The target is a pentapeptide repeat-containing protein.

Target sequence: MEKAPLSIKFPLSEQKGADYSDIDRIHLRKIAETSKVISPQEFQSILKNHQKFLKLDGGGGQWQTMNINGIILGIYLSKQSIPGQAILNNLQLDNLTLTGKFLPYANLVGILAENCDWNKVNLNHSLITDAMCQGTSFMGASCIGTDFSRSDLRRCSFRDANLKYADFENCNLEDADFTGARLEHARFPGAILKNVTY

Starting nanobody, numbered sequentially like the target: QVKLEESGGGLVQAGGSLRLSCAASGRTSRIYINGWFRQTPGKERELVAAILTSDGGTHYADSVKGRFTISRDNAKSTVYLQMNSLKPEDTAVYYCAATVRSSFLHYWGPGTQVTVSS

This is the structural model for those sequences.
């Protein structure tokens, strides 16, 4: 079992208290004001199309894979639109359950997903930037290389999550729980780290 | 907004060596993976080698293992491909690539021709 490395630094001097917090609140309010709701049926259709996108045999693109230090990384080679990829940006998802769903390489920029149960979700290499995810549980989730930048992640649980190479630049992580999480090479520049457990 | 420029391609005899360089400019601090791909006419680009910017972990295609070495100078944001024991089958346009965590986009250089004569 691997726990967060003791060498991971949570630099308190990089926290941008009230000044940066005010900018974050204005930005996140704009996201909430533009969020749209989708039906569970629409969501299931998006998930089905995403599975086609992930297939190597032409479900929408060309994948080549690599294995670096035991991490399987896919490179999508098409320069055109990414057909079938889950595009969930700017959606309100807090009435949907993503528990256990397989959603690597998905676009979740600007989502509203507060107090959700996303335990054991696979979001490897996904974009979850500029999101409002306060109180959401990612317990046991796989978020390798996931970009959470500029998101409000206060009170999130990342217990036992795999967060290797994840990017938390400028996130609000106050009261977040990283107990048992794998944080090798995760980045935290400018993150708010008050009362973080690990 | 990452720009990539390859250099070092050219004509070489089989058994020879070349060193390709790829300089990155722009918002390079978010580059997560650098890689080299190659492409022959009528075929898709294929991965040759890749390196993680964080710890230097590497991946090589089976066809180049033991002959090619990828490396990166983090201070210069420059990635290199040392190609030794070149074979005519290595003839291709070689593309430098960069992947950033903040997007699904892979930034590509314009490519450099490597020609290995028998």
């Amino acid at each position: 079992m691997e726990k967060a490395p003791l060498s991971i630094k949570f630099p308190l001097s990089e926290q941008k208290g009230a000044d940066y917090s005010d900018i974050d609140r204005i930005h996140l309010r704009k996201i909430a004001e533009t969020s749209k709701v989708i039906s569970p049926q629409e969501f299931q259709s998006i998930l089905k199309n995403h599975q086609k996108f992930l297939k190597l045999d032409g479900g929408g693109g060309q994948w080549q894979t690599m294995n670096i230090n035991g991490i399987i990384l896919g490179i999508y080679l098409s320069k055109q639109s990414i057909p079938g990829q889950a595009i969930l940006n700017n959606l309100q998802l807090d009435n949907l359950t993503l528990t256990g769903k397989f959603l690597p390489y998905a676009n979740l920029v600007g989502i509203l997903a507060e107090n959700c149960d996303w335990n054991k979700v696979n979001l490897n290499h996904s974009l979850i930037t500029d999101a409002m995810c306060q109180g959401t549980s990612f317990m046991g989730a796989s978020c390798i290389g996931t970009d959470f930048s500029r998101s409000d992640l206060r009170r999130c649980s990342f217990r036992d999550a795999n967060l290797k190479y994840a990017d938390f630049e400028n996130c609000n992580l106050e009261d977040a729980d990283f107990t048992g999480a794998r944080l090798e090479h995760a980045r935290f520049p400018g993150a708010i780290l008050k009362n973080v457990t690990y | 907004q990452v720009k990539l420029e390859e250099s070092g391609g050219g004509l070489v005899q089989a058994g020879g060596s070349l060193r390709l360089s790829c300089a990155a400019s722009g918002r390079t601090s978010r580059i997560y993976i650098n890689g080299w791909f190659r492409q022959t006419p009528g075929k898709e680009r294929e991965l040759v080698a890749a390196i993680l910017t964080s710890d230097g972990g590497t991946h090589y295609a089976d066809s180049v293992k033991g002959r090619f070495t990828i490396s990166r100078d983090n201070a210069k944001s420059t990635v290199y491909l040392q190609m030794n024991s070149l074979k005519p089958e290595d003839t291709a346009v070689y593309y430098c690539a960069a992947t950033v965590r903040s997007s699904f986009l892979h930034y590509w250089g314009p490519g450099t021709q490597v020609t290995v004569s028998s």

All structures and binding outcomes here were computed, not measured.

The first mutant, S54A in CDR2, was predicted to bind better than the starting design. Serine had rested against the target's H185, and alanine kept that contact while adding target Y165. A small nonpolar group probably suited these rings better than a hydroxyl. The mutant became the running best.

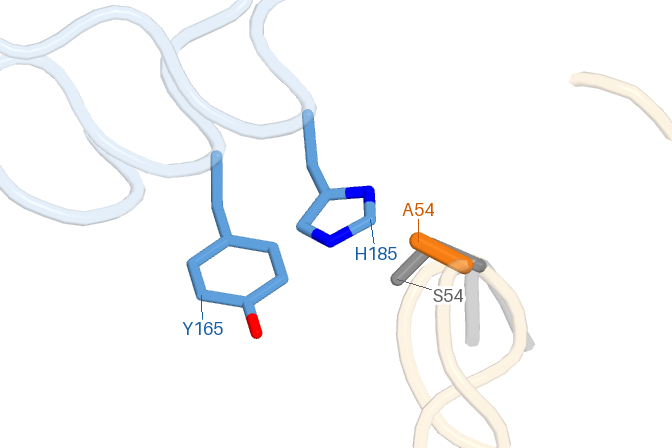
S54A beside target Y165 and H185, with the old side chain gray, the new one orange and target residues blue. Only one of the repeated predictions is pictured each time, with dashes for its possible hydrogen bonds; the text goes by what most predictions agree on, which may be fewer bonds.

R30Y, in CDR1, was strongly disfavored by the calculation. Arginine had formed salt bridges with the target's acidic cluster of D147, D167 and E169. With tyrosine, the complex could not be modelled reliably, suggesting that this patch needed a positive partner.

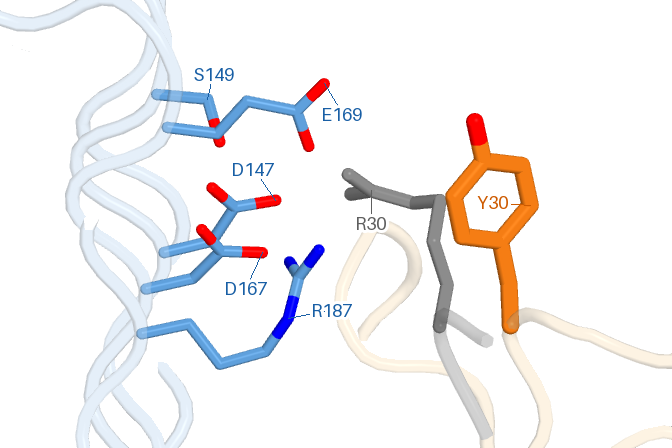
R30Y with target D147, S149, D167, E169 and R187.

Predicted binding improved with S102G in CDR3, which was carried forward. Serine had only grazed target Y105, H125 and L127, whereas glycine made a backbone-to-backbone hydrogen bond with target G145. Removing the side chain may have let the loop settle closer. The binder's Y32 also gained contact with G145, and its I33 with target L73.

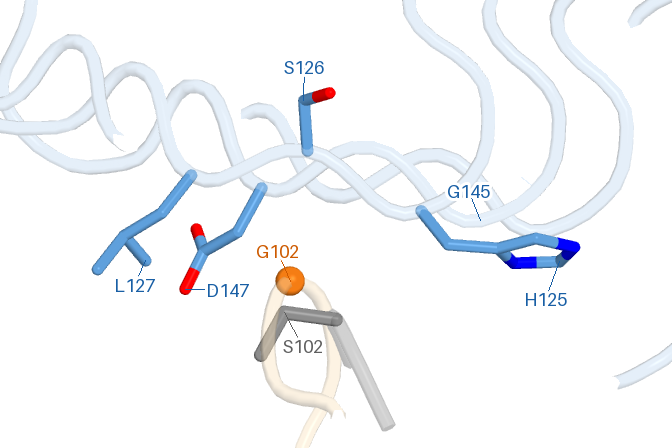
S102G with target H125, S126, L127, G145 and D147.

R30K left predicted binding essentially unchanged. In the running best, arginine paired with target D147; lysine also reached D167 and E169 and hydrogen-bonded to S149. However, it lay near the target's positive R150 as well as R187, which may have offset those gains. Arginine was retained.

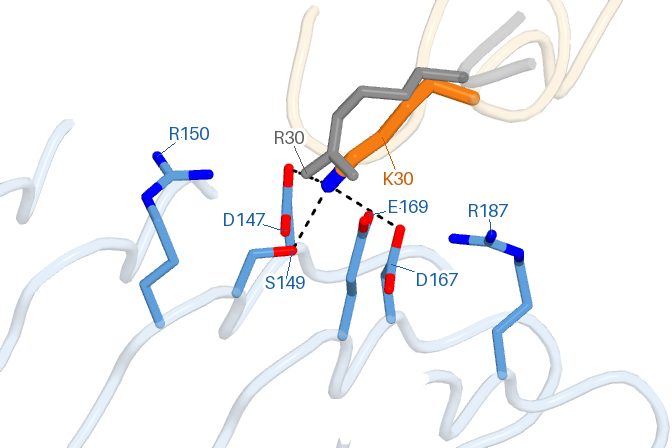
R30K among target D147, S149, R150, D167, E169 and R187.

G102T underperformed badly in silico. The backbone hydrogen bond to target G145 disappeared, and threonine merely brushed target L127 and D147. The binder's Y32 and F104 lost some packing too. As with serine, a side chain here seemed to obstruct the loop's close approach.

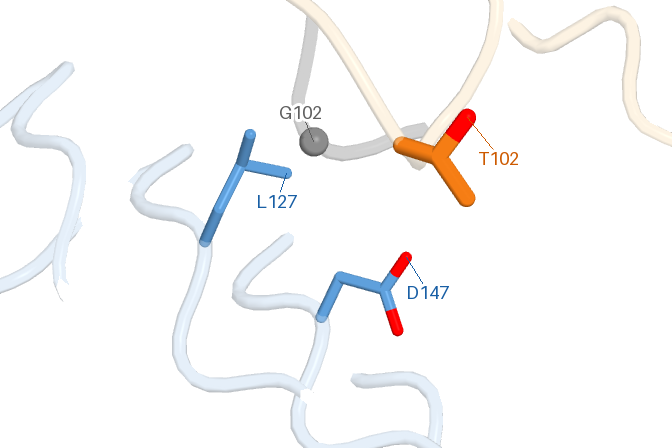
G102T near target L127 and D147, with the old binder laid onto the new pose.

The CDR3 mutant R101G was predicted to bind worse. Arginine had hydrogen-bonded to the backbone of target Y165 and lain against Y165, D167 and R187. Glycine made only glancing contacts, so this position, unlike its neighbor, appeared to need a side chain to reach the target.

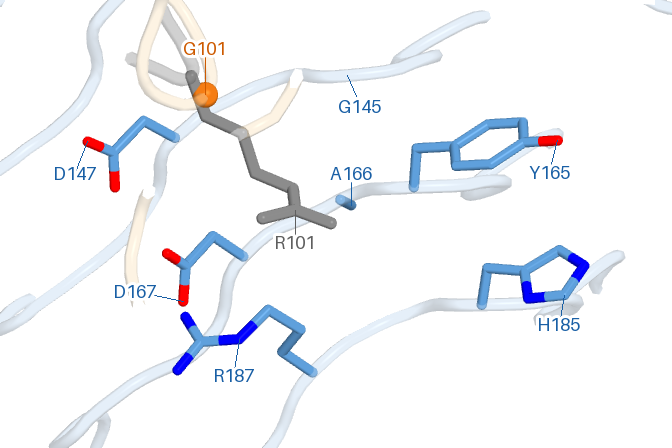
R101G with target G145, D147, Y165, D167, H185 and R187.

Predicted binding fell sharply with F104G, also in CDR3. The phenylalanine ring had nestled among target F53, W63, Y76, Q85 and Y105, while glycine scarcely reached Y76. Emptying this largely aromatic pocket probably removed a major hydrophobic anchor.

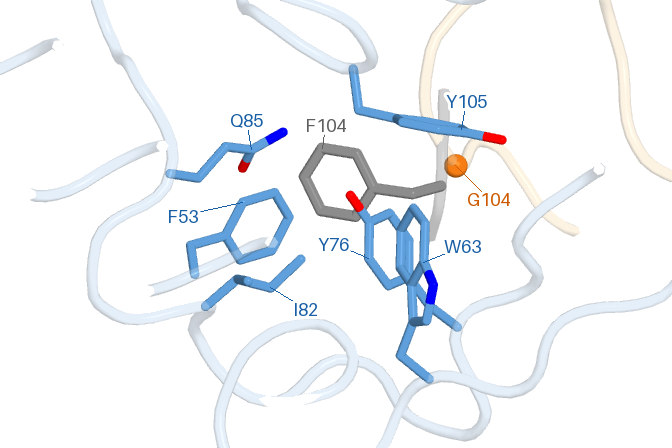
F104G with target F53, W63, Y76, I82, Q85 and Y105.

R30K/V100D/H106P was favored by the calculation and became the running best. Lysine again extended the salt bridging from target D147 to D167 and E169. In CDR3, neither valine nor aspartate at 100 touched the target consistently. Proline at 106 kept histidine's packing on target I75 but gave up its hydrogen bond to the Y76 backbone. The binder's F104 now bonded to that backbone, and its L105 packed against Y76. Since R30K alone had been neutral, the CDR3 changes probably contributed, but no single mutation could be credited.

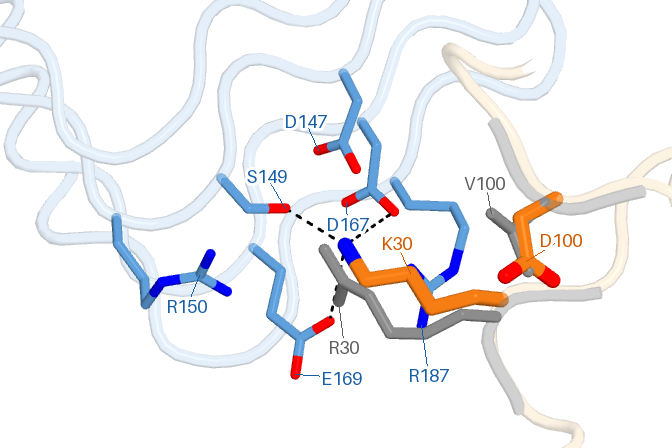
R30K and V100D from the triple mutant, with target D147, S149, R150, D167, E169 and R187.

K30V was predicted to bind far worse. Valine made no lasting contact, forfeiting lysine's salt bridges and its hydrogen bond to target S149, and the binder's Y32 lost much of its packing. A new salt bridge from binder R101 to target D167 evidently did not compensate. Like tyrosine, valine offered the acidic cluster no charge.

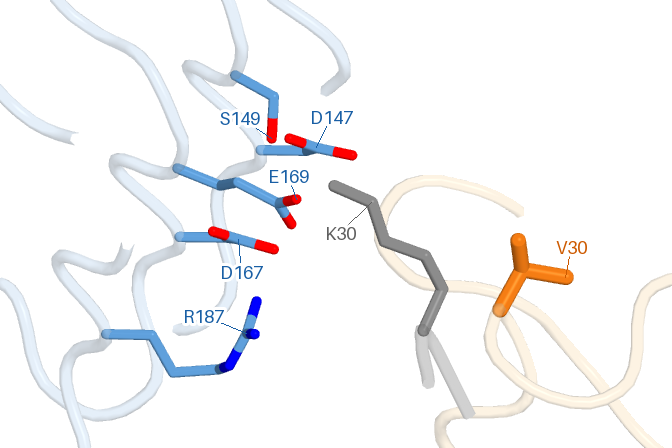
K30V with target D147, S149, D167, E169 and R187.

In CDR2, L52Y underperformed the running best in silico. Leucine had packed against target I68, L73 and Y165, and tyrosine lost L73. The larger, flatter side chain may have fitted this hydrophobic patch less well, even though binder R101 picked up contacts elsewhere.

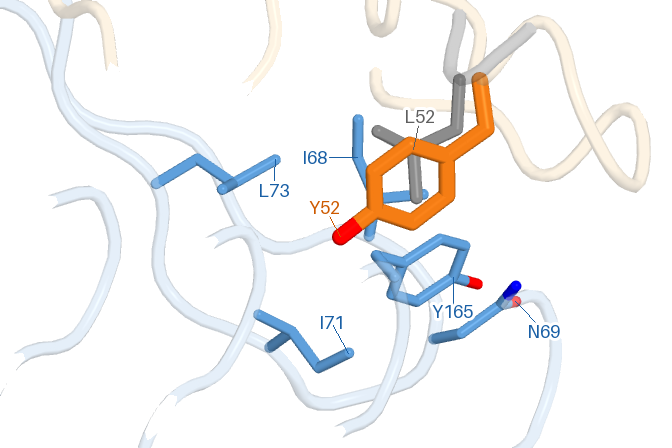
L52Y with target I68, N69, I71, L73 and Y165.

The calculation heavily disfavored R101D and gave no dependable binding arrangement. Arginine had bonded to the target's Y165 backbone and lain against D167 and R187. Aspartate would bring a negative charge near target D147 and D167, and repulsion could explain why it fared so poorly.

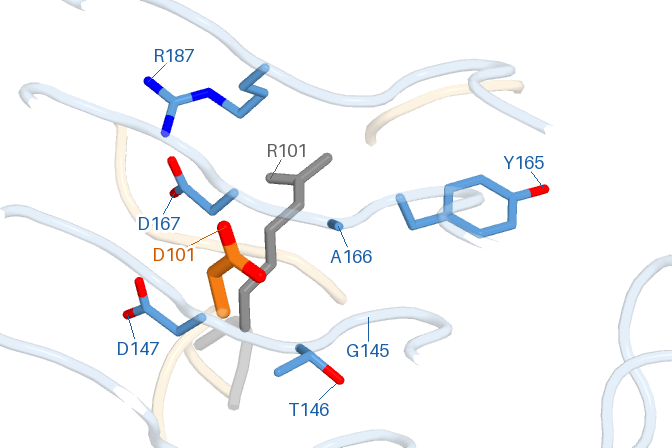
R101D near target G145, D147, Y165, D167 and R187, with the variant laid onto the earlier design's pose.

K30R/H59L/G102N greatly reduced predicted binding. No trustworthy complex emerged, so the new contacts were unknown. In CDR2, H59 had packed on target M66 and I68 and hydrogen-bonded to the N67 backbone, a bond leucine's side chain cannot make. Arginine had worked at 30 before, making H59L and G102N the likelier causes. The latter matched the earlier preference for glycine, though neither was tested alone.

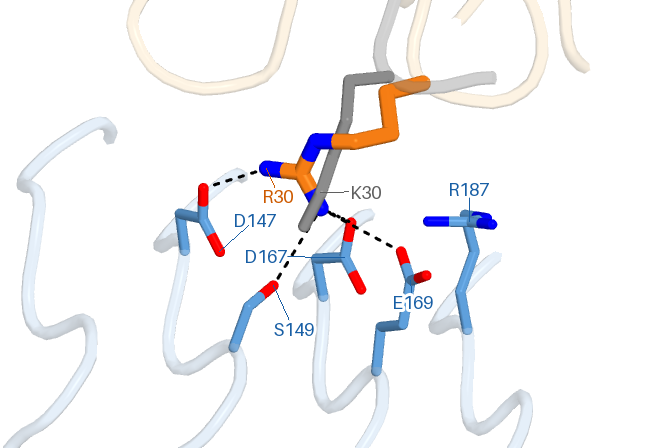
K30R from the triple mutant, with target D147, S149, D167, E169 and R187.

R101H performed about as well as the running best in silico and was not adopted. Histidine kept the hydrogen bond to the target's Y165 backbone and the packing on D167, while trading contact with R187 for D147. Alongside the glycine and aspartate results, this suggested that reach and hydrogen bonding mattered more here than a full positive charge.

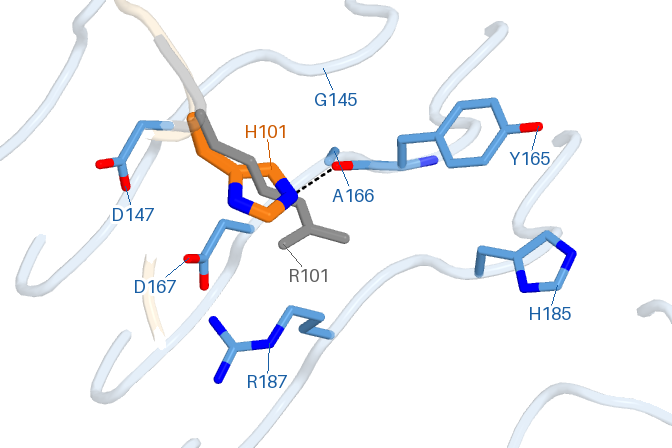
R101H with target G145, D147, Y165, D167, H185 and R187.

G102R/F104H/P106V was predicted to bind much worse. Arginine at 102 leaned on target L127 but lacked the backbone bond to G145. Histidine at 104 hydrogen-bonded to target Q85 in place of phenylalanine's broad packing and backbone bond to Y76. Valine at 106 hardly met target I75. Any of these losses could have contributed, and the first two echoed earlier single mutants.

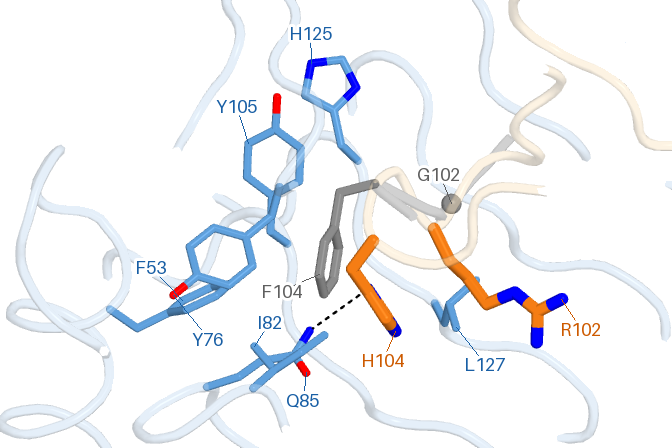
F104H and G102R from the triple mutant, with target F53, Y76, I82, Q85, Y105, H125 and L127.

Predicted binding was reduced by I33L/D55Y/L105I. In CDR1, residue 33 shifted from target L73 to M66 and I75. In CDR2, tyrosine at 55 still touched target H185 but lost aspartate's hydrogen bonds to N69 and Y165. In CDR3, isoleucine at 105 only skimmed target Y76, where leucine had packed on both Y76 and I82. These losses apparently outweighed new hydrogen bonds from binder S29 and Y32, although the mutations' separate effects were unresolved.

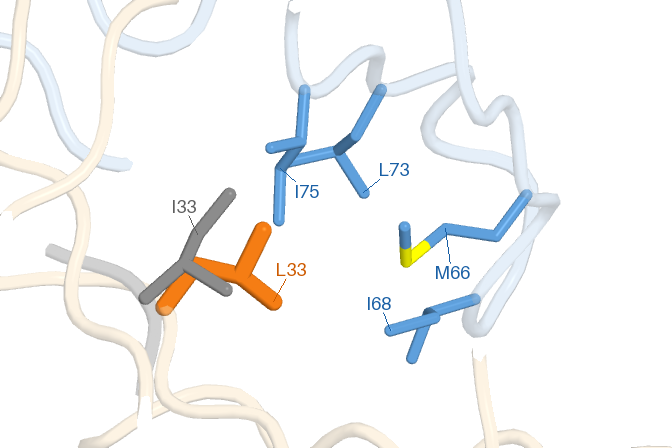
I33L from the triple mutant, with target M66, I68, L73 and I75.

Y32L, in CDR1, outperformed the running best in silico and was kept. Tyrosine had touched target L73, H125, G145 and Y165, whereas leucine retained only Y165. The contacts did not explain the gain, though the smaller side chain may have eased crowding.

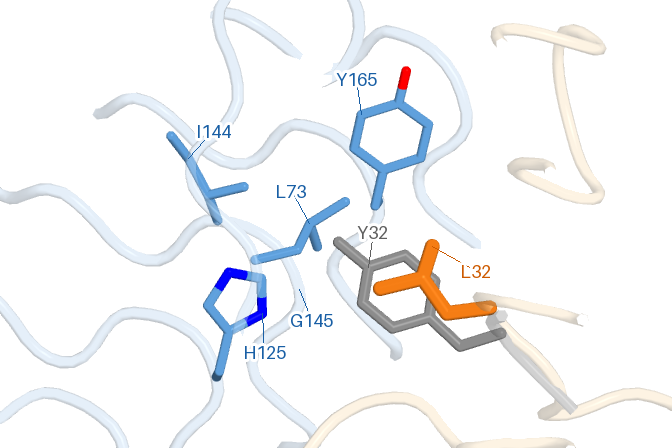
Y32L with target L73, H125, I144, G145 and Y165.

The best design overall carried R30K/Y32L/S54A/V100D/S102G/H106P. It was predicted to bind far better than the starting nanobody, and its interface was modelled with confidence.

Final sequence: QVKLEESGGGLVQAGGSLRLSCAASGRTSKILINGWFRQTPGKERELVAAILTADGGTHYADSVKGRFTISRDNAKSTVYLQMNSLKPEDTAVYYCAATDRGSFLPYWGPGTQVTVSS

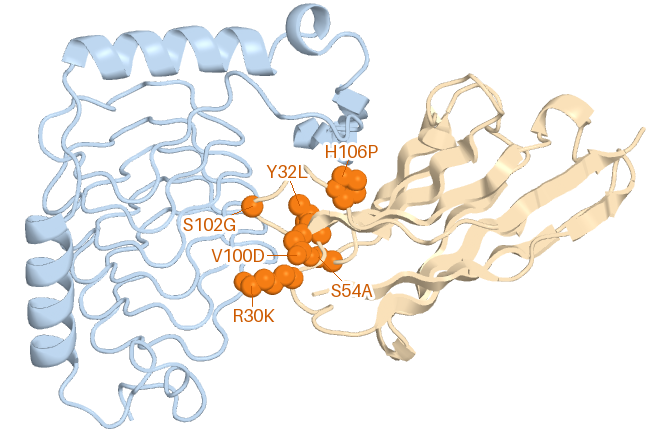
The final complex, with the target pale blue, the binder pale orange and side chains that differ from the start as orange spheres.

Against this target, the predictions favor lysine or arginine at binder position 30 to meet target D147, D167 and E169, and phenylalanine at 104 to fill the pocket around target F53, W63, Y76 and Y105. They favor glycine at 102, whose backbone bonds to target G145, and a hydrogen-bond donor such as arginine or histidine at 101 for the target's Y165 backbone. Around that tyrosine, modest nonpolar side chains did best: leucine at binder positions 32 and 52, and alanine at 54.

The binder's D55, H59, L105 and P106 also contribute contacts, but were varied only in combinations, so their importance is less certain. Framework residues F37, L47 and W108 complete the modelled packing along the target's strands and L77. The predictions argue against an uncharged residue at 30, aspartate or glycine at 101, a side chain at 102, tyrosine at 52 and loss of the ring at 104.